The target was a Barwin domain-containing protein from the fungus Tremella mesenterica. Its binding site consisted mostly of loops, with a few strand residues alongside.

Target sequence: MELEKRIIHRGIGRFYIPGLGACGYQNGPKDYVVGIYASKFIEDRGGNCGQKVRITNVANGKTVVATTVDECQTCALDGLDISPPAFEAINDDRIGDGTLEIDWSFLPK

Starting binder, a 92-residue minibinder: LNFFLSQKESVKLKYEEKAAKHGVPEEKFERIFRESFENFEETFEEFKENYEEGDREGIERLIEAFSEAQHNLKEAFDEEVEKEEEKRRRLQ

Computed backbone of the complex, before any changes:
């Protein structure tokens, strides 16, 4: 069984504290959730809401899965806002300076 | 520590856009925002004075304070939006 080729985004993941997101969900600091860079969210008109992403910290190879719930208006291209438990899971339970170089992709719906 | 301030600014920009859309006056929004984040600001300044790397309890306190501020902001903002919409309905 061969896997379909996926688009891999390379960008900056930022620590963020969830609240009311662009998908209309209310999330909190213990949820495994992300906001995606604005141009992608706008291009897809919120079609990624509820879709899971796999996020890899480039520095250590650790991965986590989280759910798309928000638009990140201030992220750079291919960037994510990453909630505390997801961020810490791939950063040795630390926040550091609040940013990570990441690879990430959407998982199939 | 700067990521907390960056996130606060991101929240402010998000709600400024909503305030303009829903007709909430700028000075009312600014008061609501400031009051909602007052406890976070106090917690942040206290933590900044005593910050030591690896202080997970202090970081968790900041995360909780920020989350509470966002919750308070949403509730106060939604209440103000409803007041402004009711005014418009009664004037029509």
């Amino acid at each position: 069984m061969e896997l379909e080729k996926r688009i891999i985004h390379r960008g900056i993941g930022r620590f963020y504290i969830p609240g009311l997101g662009a998908c209309g969900y209310q999330n909190g600091p213990k949820d495994y959730v992300v906001g995606i860079y604005a141009s992608k969210f706008i291009e897809d008109r919120g079609g990624n809401c509820g879709q899971k992403v796999r996020i890899t910290n480039v520095a250590n190879g650790k991965t986590v899965v989280a759910t798309t719930v928000d638009e990140c208006q201030t992220c750079a291209l291919d960037g994510l806002d990453i909630s505390p438990p997801a961020f810490e899971a791939i950063n040795d339970d630390r926040i550091g300076d609040g940013t990570l170089e990441i690879d990430w992709s959407f998982l199939p719906k | 520590l700067n990521f907390f301030l960056s996130q606060k600014e991101s929240v402010k920009l998000k709600y400024e856009e909503k305030a303009a859309k829903h007709g909430v006056p700028e000075e009312k929004f600014e008061r609501i925002f400031r009051e909602s984040f007052e406890n976070f600001e106090e917690t942040f300044e206290e933590f900044k004075e005593n910050y030591e790397e690896g202080d997970r309890e202090g970081i968790e306190r900041l995360i909780e304070a920020f989350s509470e501020a966002q919750h308070n902001l949403k509730e106060a903002f939604d209440e103000e939006v409803e007041k402004e919409e009711e005014k418009r309905r009664r004037l029509q």

All structures and outcomes here were a model's predictions, presumably reasonable guesses but never measured. The binder's first and third helices lay against the target's stretch from Phe15 to Leu20, also reaching Pro29, Gln73, Thr74, Ile95 and Gly98. Each mutant was compared with the parent, the best design up to that point.

The first mutant combined K14M and F66I. In helix 1, binder Lys14 had hydrogen-bonded to the backbone of target Leu20; in helix 3, Phe66 had rested on target Ile17. The pair was predicted to diminish binding sharply. Ile66 still met Ile17, but Met14, unable to donate a side-chain hydrogen bond, only grazed target Gln73. Bonds from other binder residues to Gln73 and Pro18 also vanished, suggesting a wider disturbance.

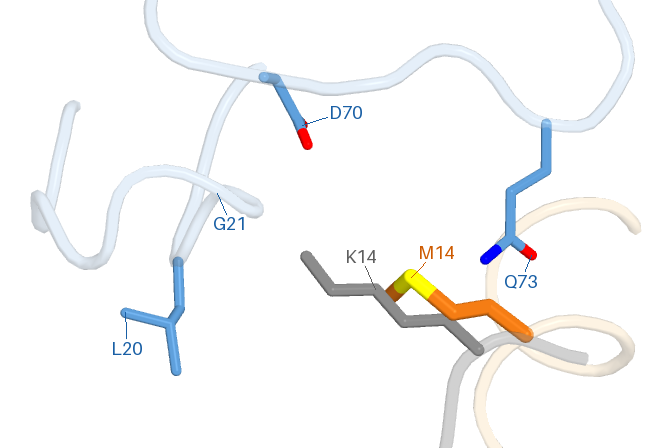
K14M near target Leu20, Gly21, Asp70 and Gln73, with the old side chain gray, the new one orange and target residues blue. Dashes in these pictures mark polar contacts in a single prediction; the text goes by what most predictions agree on, which may be fewer bonds.

E17R changed the binder's hydrogen-bond partner for target Gln73, while I63V shortened a side chain lying against target Phe15 and Pro29. These swaps were predicted to be harmless, with no clear gain. Arg17 still bonded to Gln73, whose neutral amide can accept or donate, and Val63 kept isoleucine's contacts. The parent stayed.

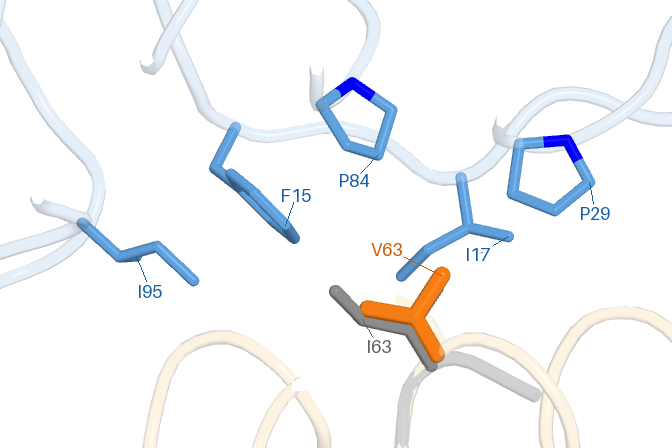
I63V with target Phe15, Ile17, Pro29, Pro84 and Ile95.

Next, N2K altered a binder residue with no stable contact, and F66E replaced the ring on target Ile17. The predicted effect was harmful. Glu66 still reached Ile17, but a carboxylate probably suited that hydrophobic neighbor poorly, and hydrogen bonds to target Gln73 and Pro18 disappeared.

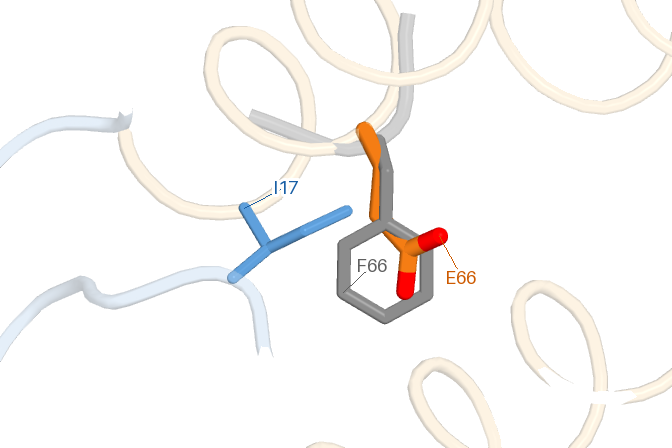
F66E beside target Ile17.

E17S and I63M revisited the binder positions touching target Gln73 and the Phe15–Pro29 patch, respectively. Binding was predicted to diminish. Ser17 seemed too short to reach its partner, and Met63 lay against target Ile17 and Pro84 instead. Either change could have been responsible.

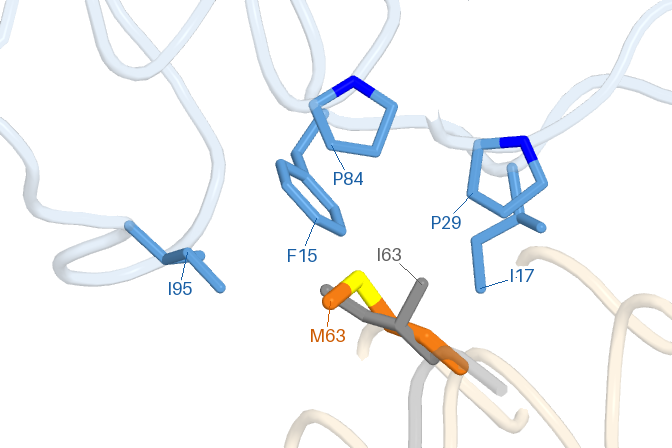
I63M among target Phe15, Ile17, Pro29, Pro84 and Ile95.

Y15L came with Q70F. Binder Tyr15 had only brushed target Leu20, whereas Gln70 had hydrogen-bonded to the backbone of target Ile17 and Pro18. This combination was predicted to be very harmful. The model could not place the binder reliably, so new contacts were unknown. Phenylalanine cannot replace an amide's hydrogen bonds, a plausible cause, although Y15L may have contributed.

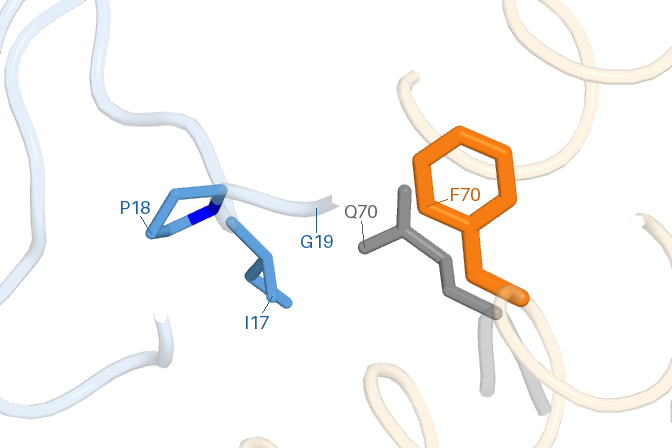
Q70F with target Ile17, Pro18 and Gly19.

Another mutant paired Y15S, at the binder's light contact with target Leu20, with F66Y, which added a hydroxyl to the ring on target Ile17. It was predicted to diminish binding. Ser15 made no lasting contact, and Tyr66 stayed on Ile17, but hydrogen bonds to target Leu20 and Gln73 were lost. Small shifts in the helices might have broken them.

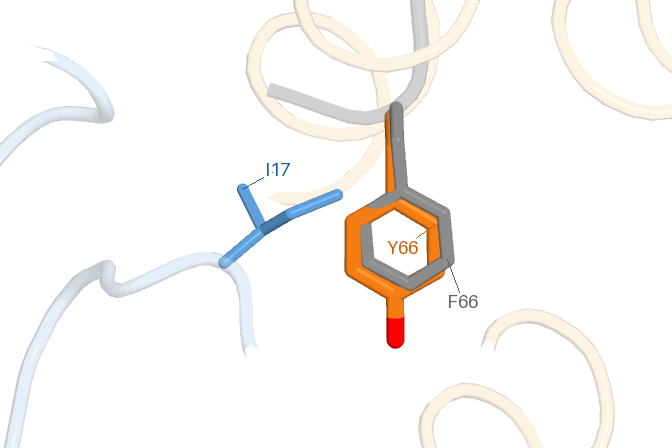
F66Y beside target Ile17.

Q7N shortened binder Gln7, which had leaned on target Tyr16, and E52A changed a loop residue without steady target contact. Together they were predicted to boost binding. Asn7 kept the Tyr16 contact and added hydrogen bonds to the backbone of target Phe15 and Ile17. The shorter amide probably fitted that backbone better, though E52A was never tested separately. This mutant became the parent, carrying both swaps forward.

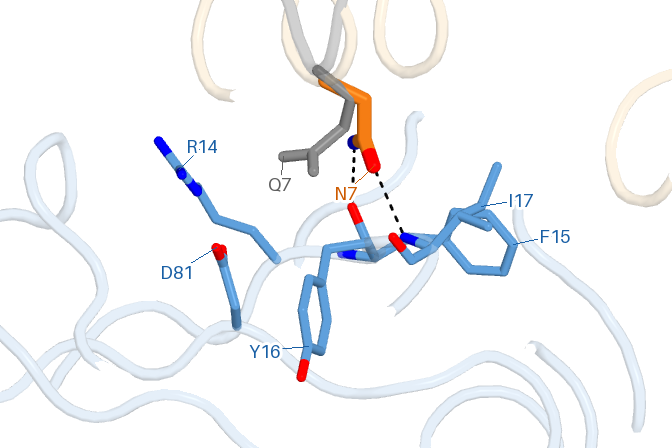
Q7N with target Arg14, Phe15, Tyr16, Ile17 and Asp81.

F66M and Q70N then changed the binder's ring on target Ile17 and its amide bonded to the Ile17–Pro18 backbone. A large drop in binding was predicted. Met66 still touched Ile17, and Asn70 bonded to Ile17 but no longer to Pro18. Shorter reach and the loss of a broad, rigid ring may both have mattered.

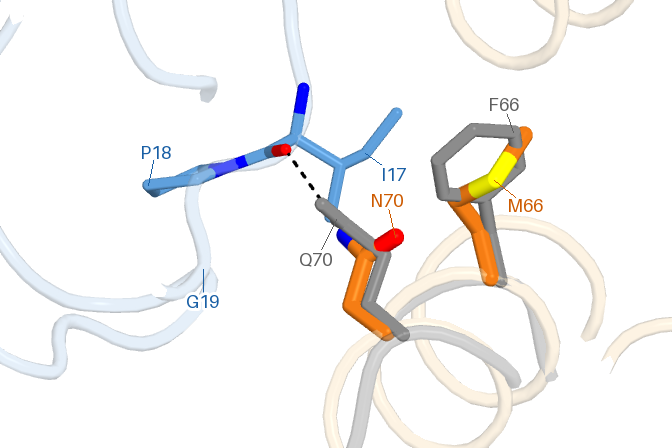
Q70N and F66M with target Ile17, Pro18 and Gly19.

E17M and Q70I put hydrophobic residues where the binder had hydrogen-bonded to target Gln73 and to the Ile17–Pro18 backbone. The swaps were predicted to be harmful. Met17 lay against Gln73 and Ile70 against Ile17, while binder Ile63 lost a contact it had acquired with Ile17. Nonpolar packing apparently did not make up for the missing bonds.

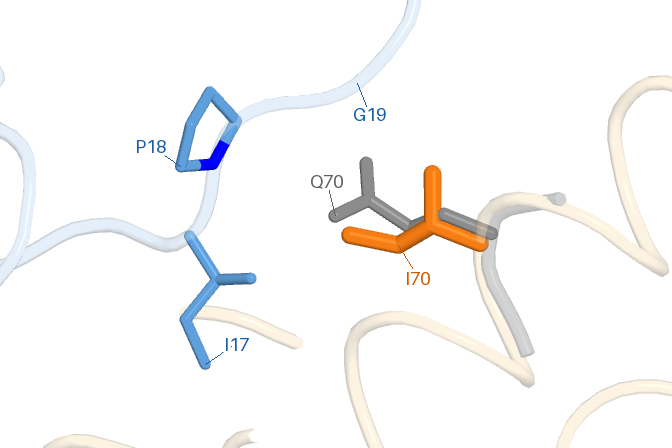
Q70I with target Ile17, Pro18 and Gly19.

In this parent, binder Lys14 formed a salt bridge with target Asp70, and Phe66 still covered target Ile17. Introducing K14F and F66L was predicted to diminish binding greatly. Phe14 merely skimmed target Gln73, Leu66 remained on Ile17, and the bond to target Pro18 was lost. Removing the charge was a likely cost, but could not be separated from shrinking residue 66.

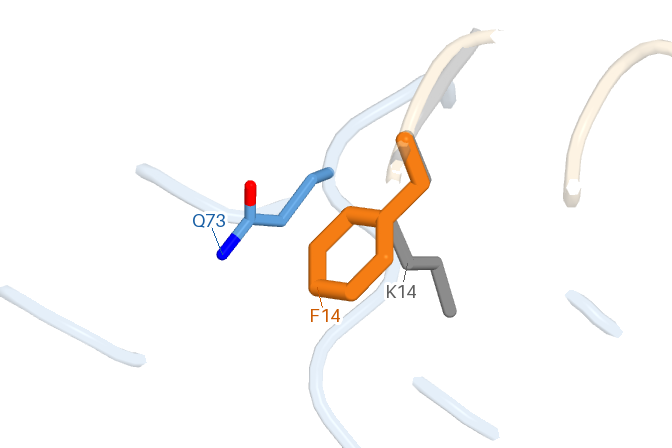
K14F near target Gln73, with the old binder laid onto the new pose.

F3Y modified the binder ring nestled against target Phe15, Ile95 and Gly98, and I59V trimmed a residue just touching Ile95. The prediction was that both together were harmless, leaving binding about the same. Tyr3 and Val59 reproduced the old contacts, so there seemed to be room for the hydroxyl but no reward for it. The parent was kept.

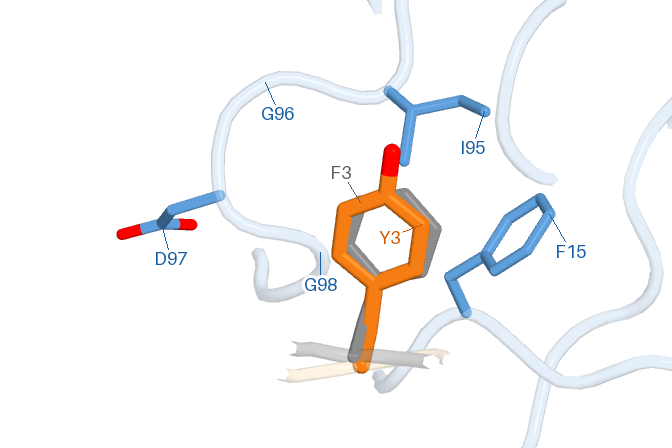
F3Y with target Phe15, Ile95, Gly96, Asp97 and Gly98.

I63Y and F66L changed neighbors on helix 3: binder Ile63 had sat against target Phe15, Ile17 and Pro29, and Phe66 against Ile17. This mutant was predicted to be severely harmful. No trustworthy bound arrangement emerged. Tyrosine may have been too bulky for a space that accepted isoleucine and valine, though F66L had also appeared in another poor mutant.

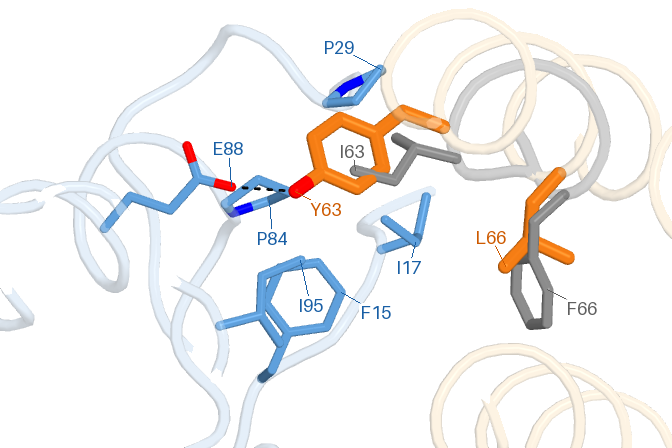
I63Y and F66L with target Phe15, Ile17, Pro29, Pro84, Glu88 and Ile95.

N7W and E17G replaced binder Asn7, which had touched target Tyr16 and bonded to the Phe15 and Ile17 backbone, and Glu17, the partner of target Gln73. Predicted binding diminished steeply. Trp7 lay on Phe15 and Tyr16 and kept the Phe15 bond but lost the Ile17 bond. Gly17 made no stable contact, and binder Ser10 let go of target Thr74. The bulky ring may have displaced helix 1, and glycine may have loosened it.

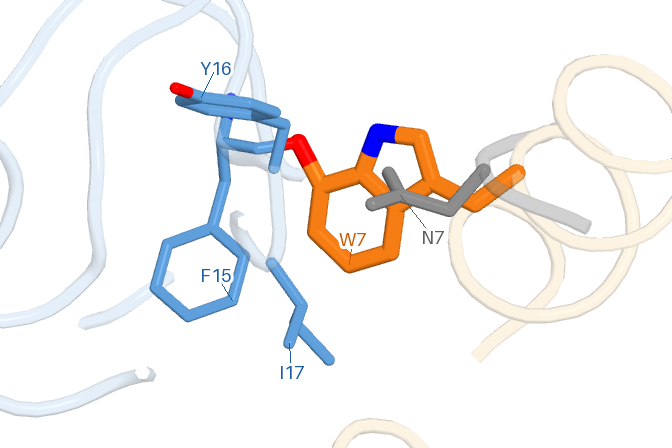
N7W with target Phe15, Tyr16 and Ile17.

S6R and L13I were both in helix 1, where binder Ser6 had lacked a steady contact and Leu13 had grazed target Gln73 and Thr74. They were predicted to be helpful. Ile13 grazed the same residues, while Arg6 lay against target Arg14. Arginines can stack despite their like charges, so added packing may have outweighed repulsion, but the contacts did not settle which swap helped. Both passed into the new parent.

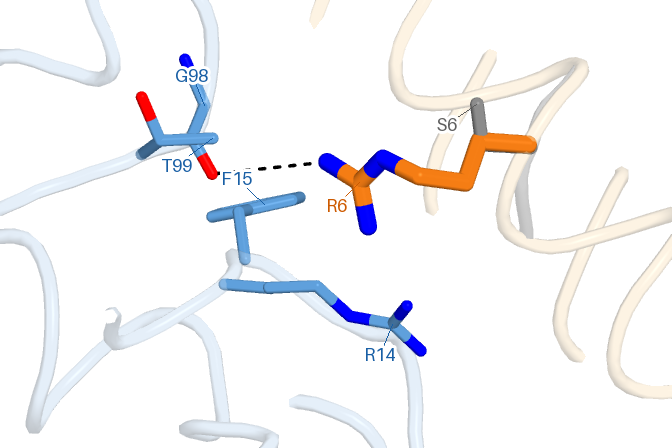
S6R with target Arg14, Phe15, Gly98 and Thr99.

Q70N again shortened the binder's amide on the target's Ile17–Pro18 backbone, now alongside E86K, at a position with no regular target contact. The mutant was predicted to diminish binding. Asn70 held only Ile17, and Lys86 found no partner, which pointed to position 70 as the likelier cause.

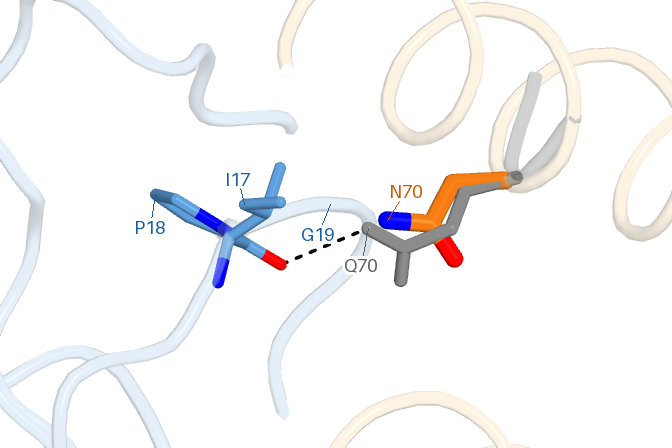
Q70N with target Ile17, Pro18 and Gly19.

K18F, replacing a binder lysine that had lightly touched target Leu20, was also combined with Q70N, at the contact with the Ile17–Pro18 backbone. The result was predicted to be harmful. Yet Phe18 kept the light contact, and Asn70 bonded to both Ile17 and Pro18 while also touching target Gly19. These contacts did not explain the loss, and they showed that reach alone could not account for asparagine's poor showing.

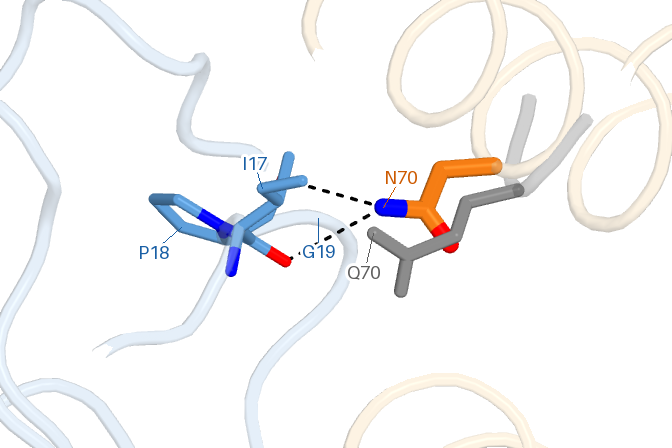
Q70N beside target Ile17, Pro18 and Gly19.

The best design overall carried S6R, Q7N, L13I and E52A. It was predicted to bind far better than the starting binder, with a confidently modelled interface.

Final sequence: LNFFLRNKESVKIKYEEKAAKHGVPEEKFERIFRESFENFEETFEEFKENYAEGDREGIERLIEAFSEAQHNLKEAFDEEVEKEEEKRRRLQ

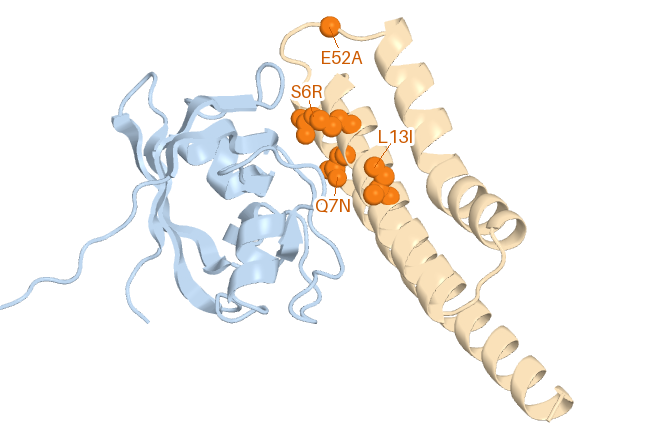
The final complex, with the target pale blue, the binder pale orange and side chains that differ from the start as orange spheres.

The predictions favored a binder that covered the target's hydrophobic patch around Phe15 and Ile17 while hydrogen-bonding to the adjoining backbone. For packing, they preferred phenylalanine or tyrosine at binder position 3, isoleucine or valine at 63, and phenylalanine at 66. For the backbone, they preferred asparagine at 7 and glutamine at 70. Nearby, binder Lys14 paired with target Asp70, Ser10 with Thr74, and position 17 suited a long polar residue, glutamate or arginine, facing Gln73. Arginine at binder position 6 belonged to a favored pair of swaps, though its own role was uncertain.

The predictions argued against hydrophobic residues at binder positions 14 and 70, asparagine at 70, very short residues at 17, bulky rings at 7 or 63, and every tested replacement of Phe66. Because the swaps always came in pairs, these preferences remained inferences, best supported where several mutants agreed.